The target was a putative metal-dependent protease of the PAD1/JAB1 superfamily from Acidilobus, possibly a single domain of the full protein. The site considered was a largely hydrophobic surface of strands and neighboring helices, with a few charged side chains.

Target sequence: MKACEPLRLSRSLLEALSREASASGHEVVGFLLGVGCRALVVFPMENVASSSVEFLANPLDVVAAHNLAEALGLELIALYHSHPFGPAAPSSKDVEGMKWWPMTWLIVSAQGARAWRLAEGKAVEVPIELVA

Starting binder, a 71-residue minibinder: FFFDDDDEEIIRLLRKIFKYLSGSEKFSKRKFLSLLSRARSFIARRRNRFYRRFFFKLLSSISPEIKELLK

This is the structural model for those sequences.
Amino acid sequence: MKACEPLRLSRSLLEALSREASASGHEVVGFLLGVGCRALVVFPMENVASSSVEFLANPLDVVAAHNLAEALGLELIALYHSHPFGPAAPSSKDVEGMKWWPMTWLIVSAQGARAWRLAEGKAVEVPIELVA
Amino acid sequence: FFFDDDDEEIIRLLRKIFKYLSGSEKFSKRKFLSLLSRARSFIARRRNRFYRRFFFKLLSSISPEIKELLK
């Protein structure tokens, strides 16, 4: 299954992600649900590793995301998480996570959001296409 | 963690909302606002607190998109 490239999303969805990230002193995590690589809704998940430079999504939330996407006729098109004190670029820990979750990752920082995928063991930036 | 009959109506309303957001349905501001109001009503009446909180979180993530569409 191929990671979304480009990742298509609206400015309002990006603003919603920035607000979620800013309201938390910890890394937030979730999925973007959508169709044809266009993100339509944010599905926030509980980060059970809160207050660290790492995230670990609650497994029940991951199951719920899959079930809801199926029920709504949507796909899980990207995994997102925040770096409250770091750049919108994957850490070494994030790169290891991409091996287990080989999909587009959206990383949200105070400076903005950037999307990434794994290619030949390395993180490669994915274009973000702003849509209506 | 599975959807019951009450959840089916919320899911049905949300599917219609997503059709507008994806562009697969011709946009009508009046119909869209009615769908949102109905979805909020059904979610608010859910007794199961986990599902109620869950669906409100989901609907809240849709709301900013709607403000952009209504301009």

All structures and binding effects described here were predicted by computation, and none was measured. Each replacement was made in the binder and compared with the working design, the best obtained up to that point. The starting binder, which could not be placed on the target with confidence, was the first working design.

In trial 1, the bottom line on Leu21Ile was poorer predicted binding. The replacement moved a branch point closer to the backbone in the binder's first helix. Neither version had a reliable pose, so contacts could not explain the difference.

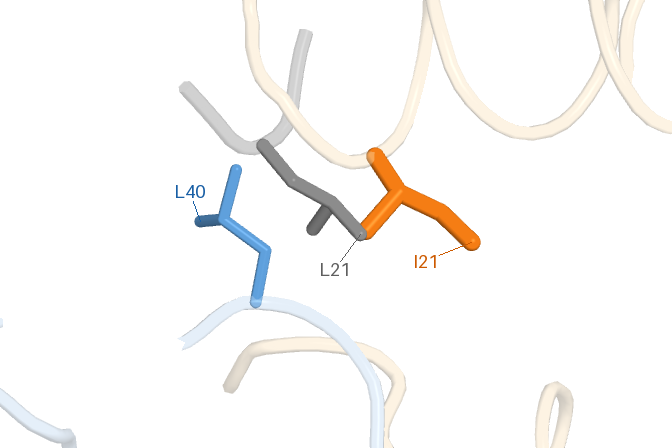
Leu21Ile near target Leu40, with the old side chain in gray, the new one in orange and target residues in blue. The close-ups each come from a single predicted structure, whose polar contacts are dashed; the text follows the consensus of the predictions, so the two can differ.

With Glu65Thr, in trial 2, modelled binding weakened. A long acidic side chain in the third helix became short and neutral, and the binder's placement remained uncertain. Glu65 was kept.

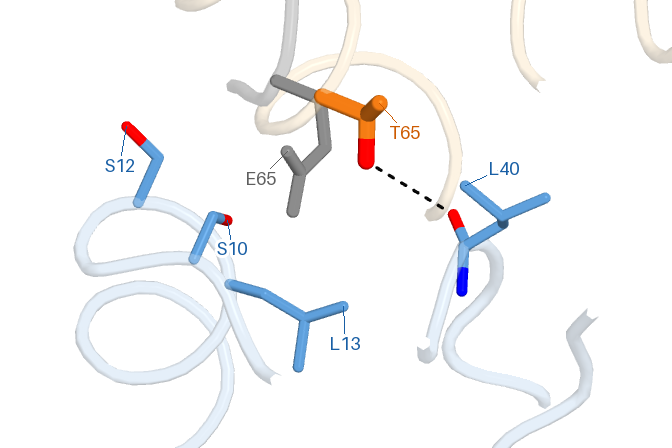
Glu65Thr with target Ser10, Ser12, Leu13 and Leu40.

Trial 3 tested Arg15Tyr, and its predicted effect was unfavorable for binding. An aromatic ring took the place of a flexible, positively charged side chain in the first helix, but no dependable interface emerged from which to read a cause.

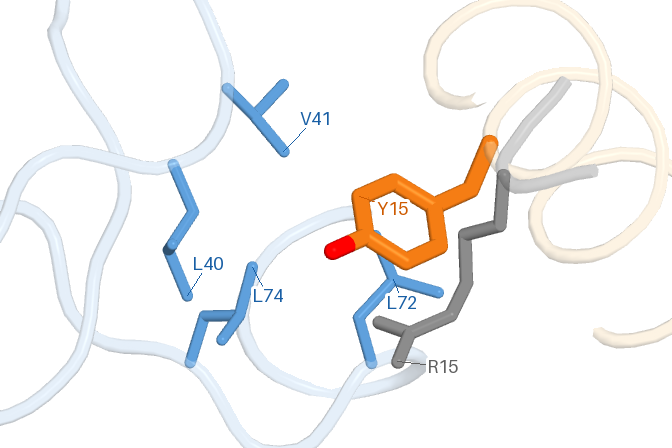
Arg15Tyr with target Leu40, Val41, Leu72 and Leu74, the old binder overlaid on the new pose.

In the presence of Leu14Ile, in trial 4, computed binding appeared diminished. This exchange of isomers in the first helix also left the pose unresolved, and the starting sequence remained the working design.

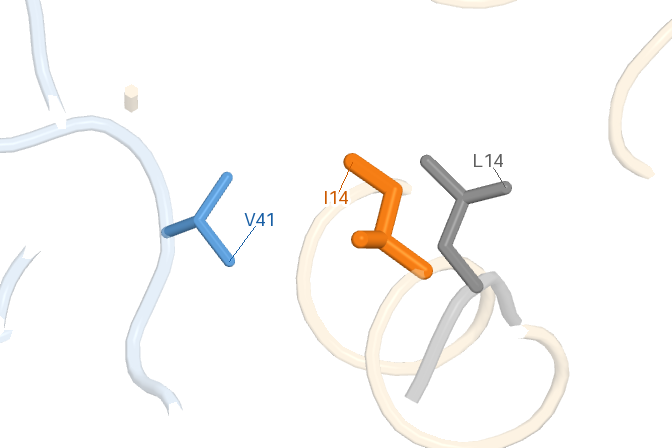
Leu14Ile with target Val41, the old binder overlaid on the new pose.

The Leu58Ile variant of trial 5 showed a large gain in predicted affinity. The binder now adopted a well-defined pose, with Ile58 of its third helix resting against Val41 on a target strand. Leucine and isoleucine are equally large and similarly hydrophobic, so the benefit presumably came from shape, the branch near the backbone fitting this surface better. The variant became the working design.

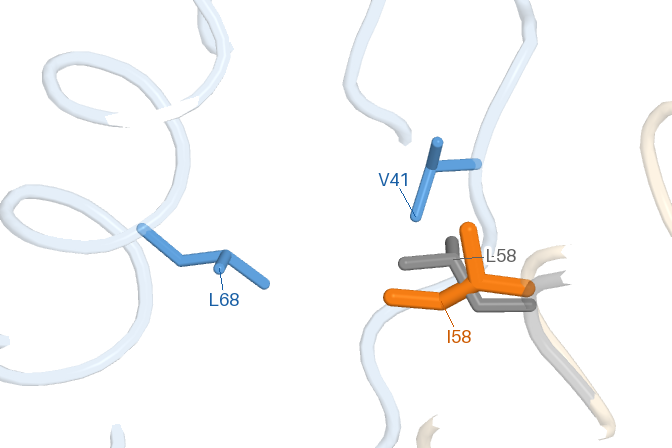
Leu58Ile with target Val41 and Leu68, the old binder overlaid on the new pose.

In trial 6, the call for Phe3Tyr was that predicted binding was sharply down. Phe3, in the binder's N-terminal loop, had lain against target Leu68, whereas the tyrosine variant had no reliable pose. The added hydroxyl may have been costly to bury against a nonpolar surface.

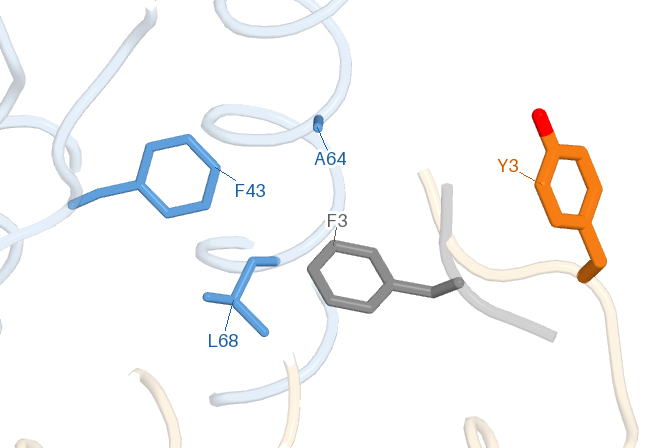
Phe3Tyr with target Phe43, Ala64 and Leu68, the variant overlaid on the earlier pose.

Trial 7, with Arg15His, came down to much poorer predicted binding. Arg15 had hydrogen-bonded to the backbone of target Glu70 and Ala71 while leaning on Leu72. With histidine, the placement became uncertain. Its shorter, mostly uncharged side chain probably could not reach the carbonyls near the end of that target helix.

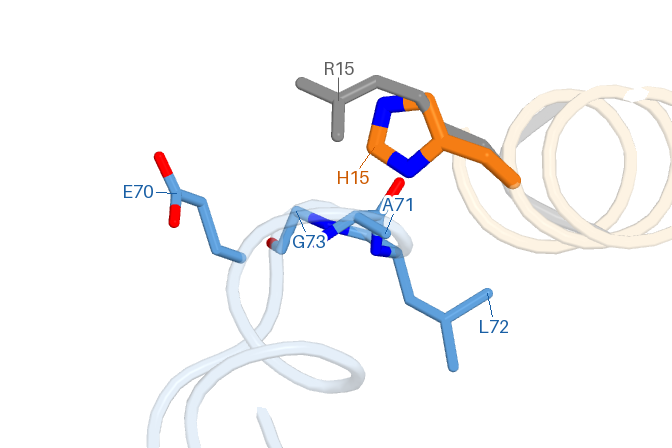
Arg15His with target Glu70, Ala71, Leu72 and Gly73, the variant overlaid on the earlier pose.

With Glu65Asn, in trial 8, modelled binding weakened greatly. In the working design, Glu65 formed a salt bridge with target Arg38 and touched both that residue and Leu40. Asparagine is shorter and has no charge to pair with arginine, which may explain why the defined pose was lost.

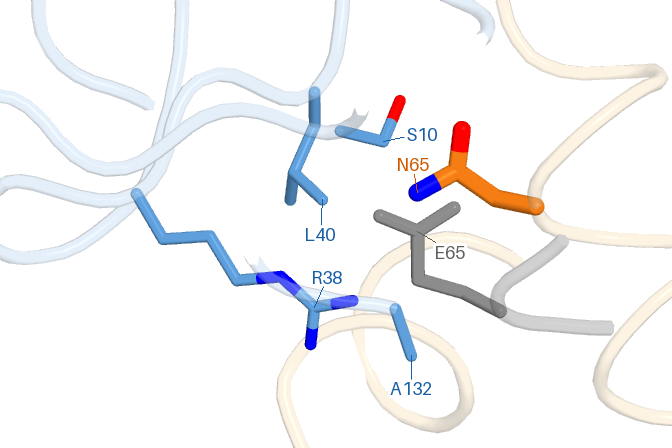
Glu65Asn with target Ser10, Arg38, Leu40 and Ala132.

Trial 9 returned to Leu21Ile, and the predicted effect was favorable for binding. Neither side chain at this position made steady contact with the target, although binder Phe1 gained a contact with target Pro44. The benefit was therefore probably indirect, perhaps through packing within the binder. The same replacement had been unfavorable before Ile58 was present, so its value depended on the background. It was carried forward, giving Leu21Ile+Leu58Ile as the working design.

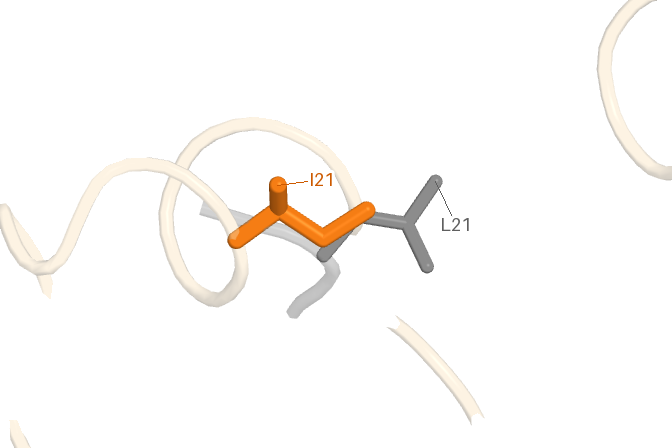
Leu21Ile, with no target residue close enough to be drawn.

In the presence of Phe54Tyr, in trial 10, computed binding appeared greatly diminished. Phe54, in the third helix, had nestled against target Phe43 and Leu68, and the variant could not be placed reliably. As at binder position 3, a hydroxyl seemed poorly suited to this hydrophobic patch.

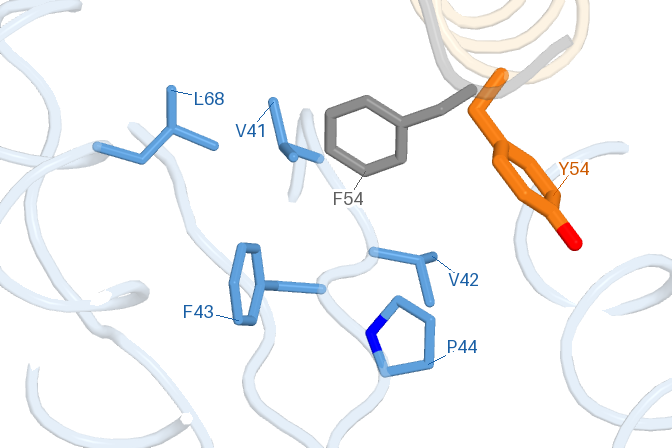
Phe54Tyr with target Val41, Phe43, Pro44 and Leu68, the variant overlaid on the earlier pose.

The Lys57Asn variant of trial 11 showed a large loss in predicted affinity. Lys57 had no consistent target partner, yet the pose became uncertain, a result the contacts did not explain. One possibility is that asparagine, which favors helices less than lysine does, unsettled the helix bearing Phe54 and Ile58.

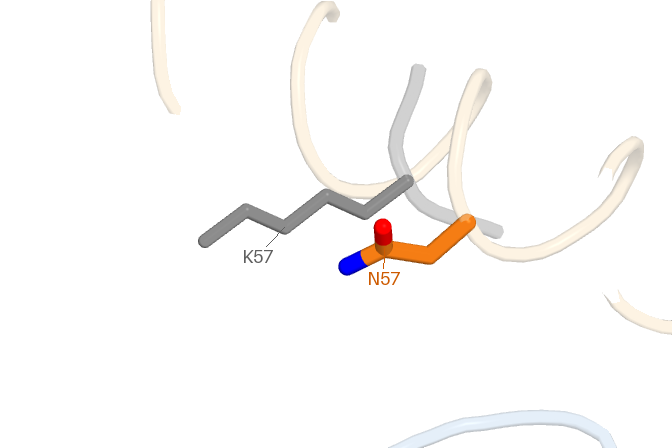
Lys57Asn, the variant overlaid on the earlier pose, with no target residue close enough to be drawn.

For Ser22Thr, in trial 12, the prediction was that binding fell steeply. Ser22, in the first helix, had sat against target Val35, and no clear pose survived the replacement. Threonine's extra methyl group may have crowded this contact or strained the helix.

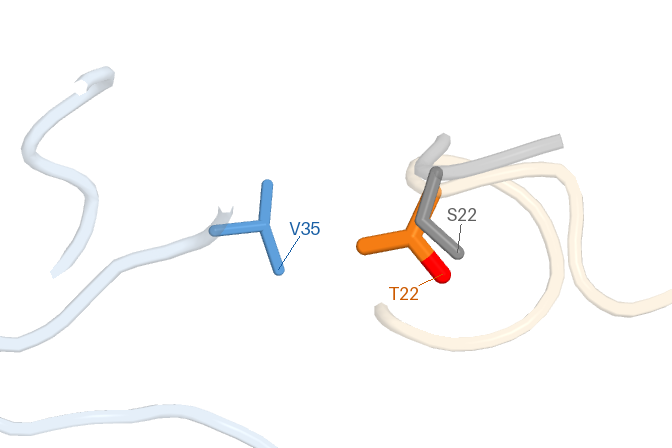
Ser22Thr with target Val35, the variant overlaid on the earlier pose.

The bottom line on Leu14Ser, in trial 13, was far poorer predicted binding. Leu14 had made a hydrophobic contact with target Leu72, while the serine variant lacked a dependable pose. A small polar side chain would be expected to leave that leucine poorly covered.

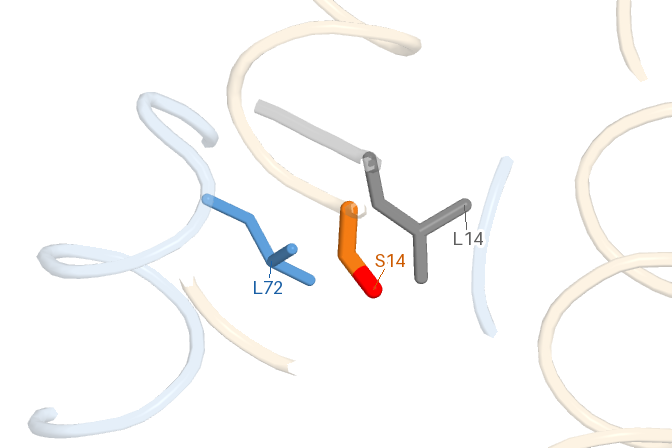
Leu14Ser with target Leu72, the variant overlaid on the earlier pose.

With Glu65Val, in trial 14, modelled binding weakened. The binder stayed in place, but the salt bridge to target Arg38 and the contact with Leu40 were gone, and valine only grazed Arg38. A new contact between binder Phe54 and target Pro44 did not make up the difference. Threonine, asparagine and valine had all fared worse than glutamate, consistent with a preference for its length and charge.

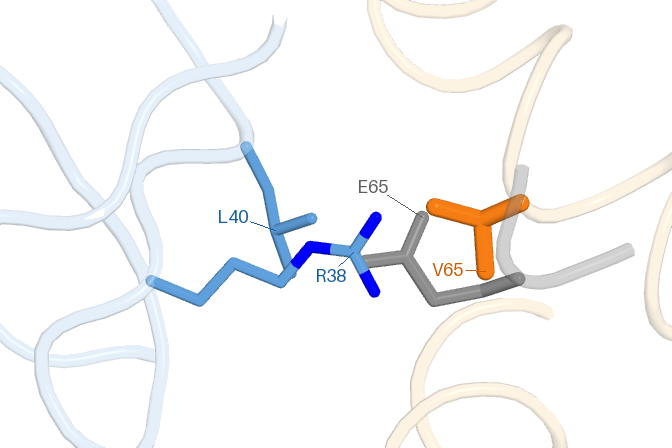
Glu65Val with target Arg38 and Leu40.

Trial 15 tested Ile58Lys, and its predicted effect was strongly unfavorable for binding. The snug contact of Ile58 with target Val41 gave way to an uncertain placement, probably because lysine brought a charge into nonpolar surroundings. Taken with the earlier leucine, this suggested that both shape and hydrophobicity mattered here.

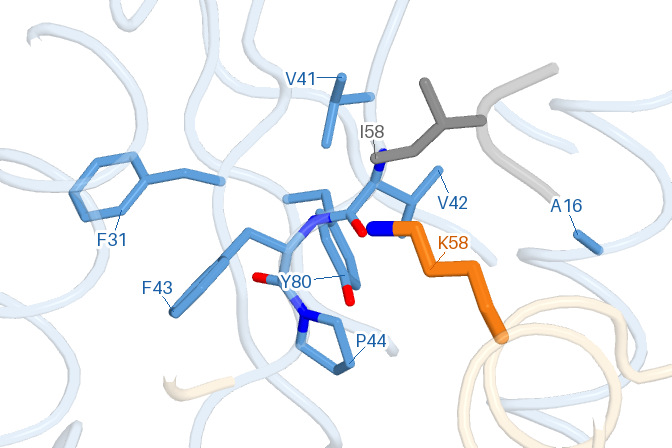
Ile58Lys with target Phe31, Val41, Phe43 and Tyr80, the variant overlaid on the earlier pose.

In the presence of Arg15Ile, in trial 16, computed binding appeared much reduced, and the pose was no longer defined. Isoleucine could in principle have touched target Leu72, but its side chain cannot donate the hydrogen bonds that Arg15 made to the backbone of Glu70 and Ala71. Like tyrosine and histidine, it lacked arginine's combination of reach and positive charge.

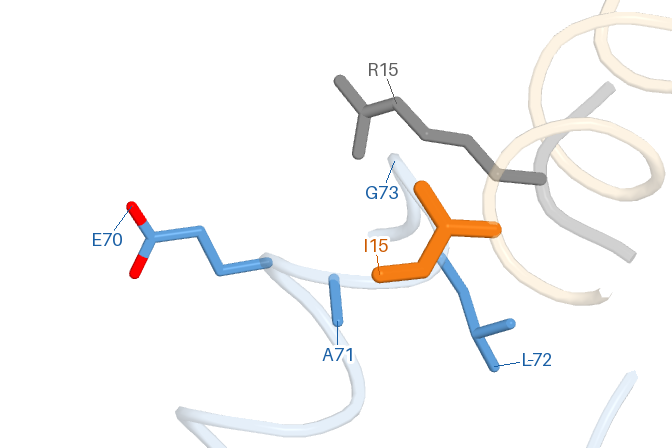
Arg15Ile with target Glu70, Ala71, Leu72 and Gly73, the variant overlaid on the earlier pose.

The Leu14Ile variant, revisited in trial 17, showed a large loss in predicted affinity. Leu14 had rested on target Leu72, but with isoleucine the binder had no trustworthy placement. Since both serine and isoleucine fell short, the position seemed to need leucine's particular shape as well as its nonpolar character.

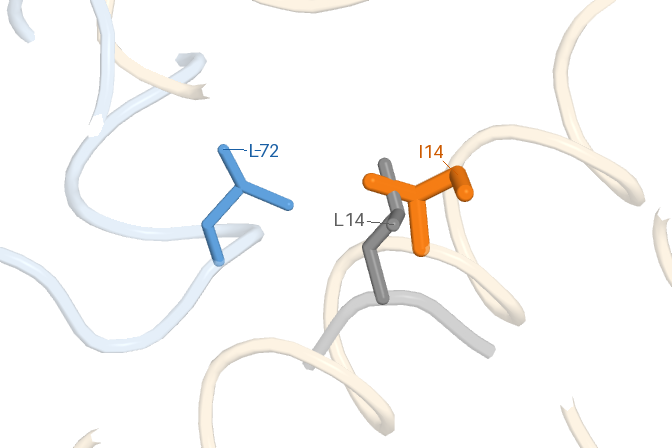
Leu14Ile with target Leu72, the variant overlaid on the earlier pose.

In trial 18, the call for Ser61Thr was that predicted binding was far down. Ser61, in the third helix, had hydrogen-bonded to the backbone of target Leu40. Threonine retained a hydroxyl, yet the pose became unreliable, suggesting too little room for a methyl group so close to the target strand.

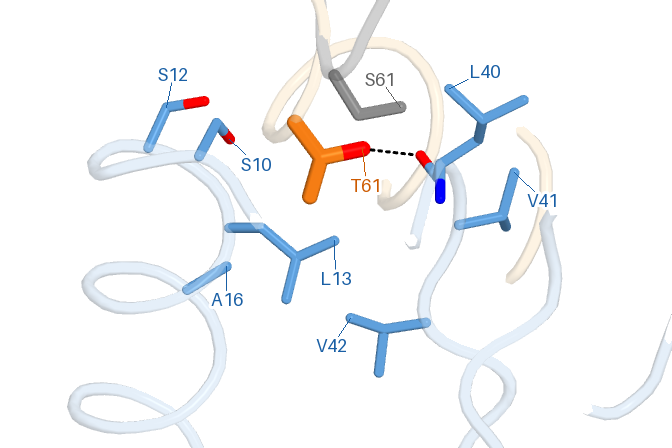
Ser61Thr with target Ser12, Leu40, Val41 and Val42.

The best design overall was Leu21Ile+Leu58Ile, from trial 9. Its predicted binding was far better than that of the starting binder, and its interface was modelled with confidence.

Final binder sequence: FFFDDDDEEIIRLLRKIFKYISGSEKFSKRKFLSLLSRARSFIARRRNRFYRRFFFKILSSISPEIKELLK

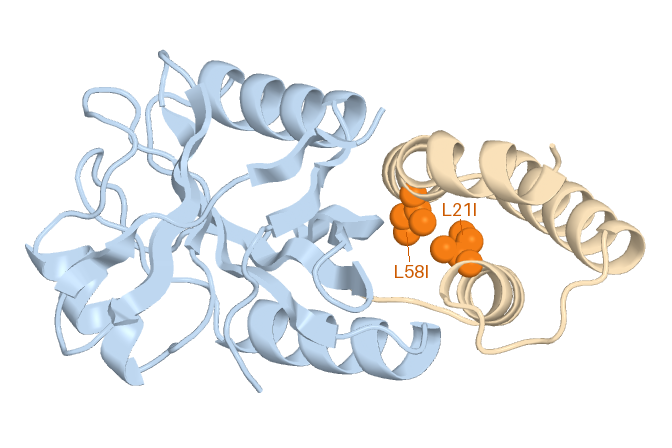
The whole final complex, with the target in pale blue, the binder in pale orange and the side chains that differ from the start as orange spheres.

The predictions favored a binder that covered the target's hydrophobic surface with closely fitted nonpolar side chains: isoleucine at position 58 against target Val41, leucine at 14 against Leu72, and phenylalanines at 3 and 54 against Phe43 and Leu68. Several positions that were never varied completed this cover. Binder Phe18 met target Leu40, Val41, Leu72 and Leu74, binder Ile11 met Leu68 and Ala71, and binder Ile62 met Leu40. Binder Phe1 lay on target Phe43 and Pro44, with a backbone hydrogen bond to Asp61, and binder Pro64 touched target Ala132.

Among the binder's polar residues, the predictions favored Arg15 for reaching the backbone of target Glu70 and Ala71, Glu65 for pairing with target Arg38, and small serines at 61 and 22, beside the target's Leu40 backbone and Val35 respectively. Away from direct contact, they favored keeping Lys57 and, once Ile58 was present, isoleucine at 21. They disfavored hydroxyls on the rings at 3 and 54, serine at 14, lysine at 58, loss of the charges at 15 and 65, and branching near the backbone at 14, 22 and 61, even where the replacement looked conservative.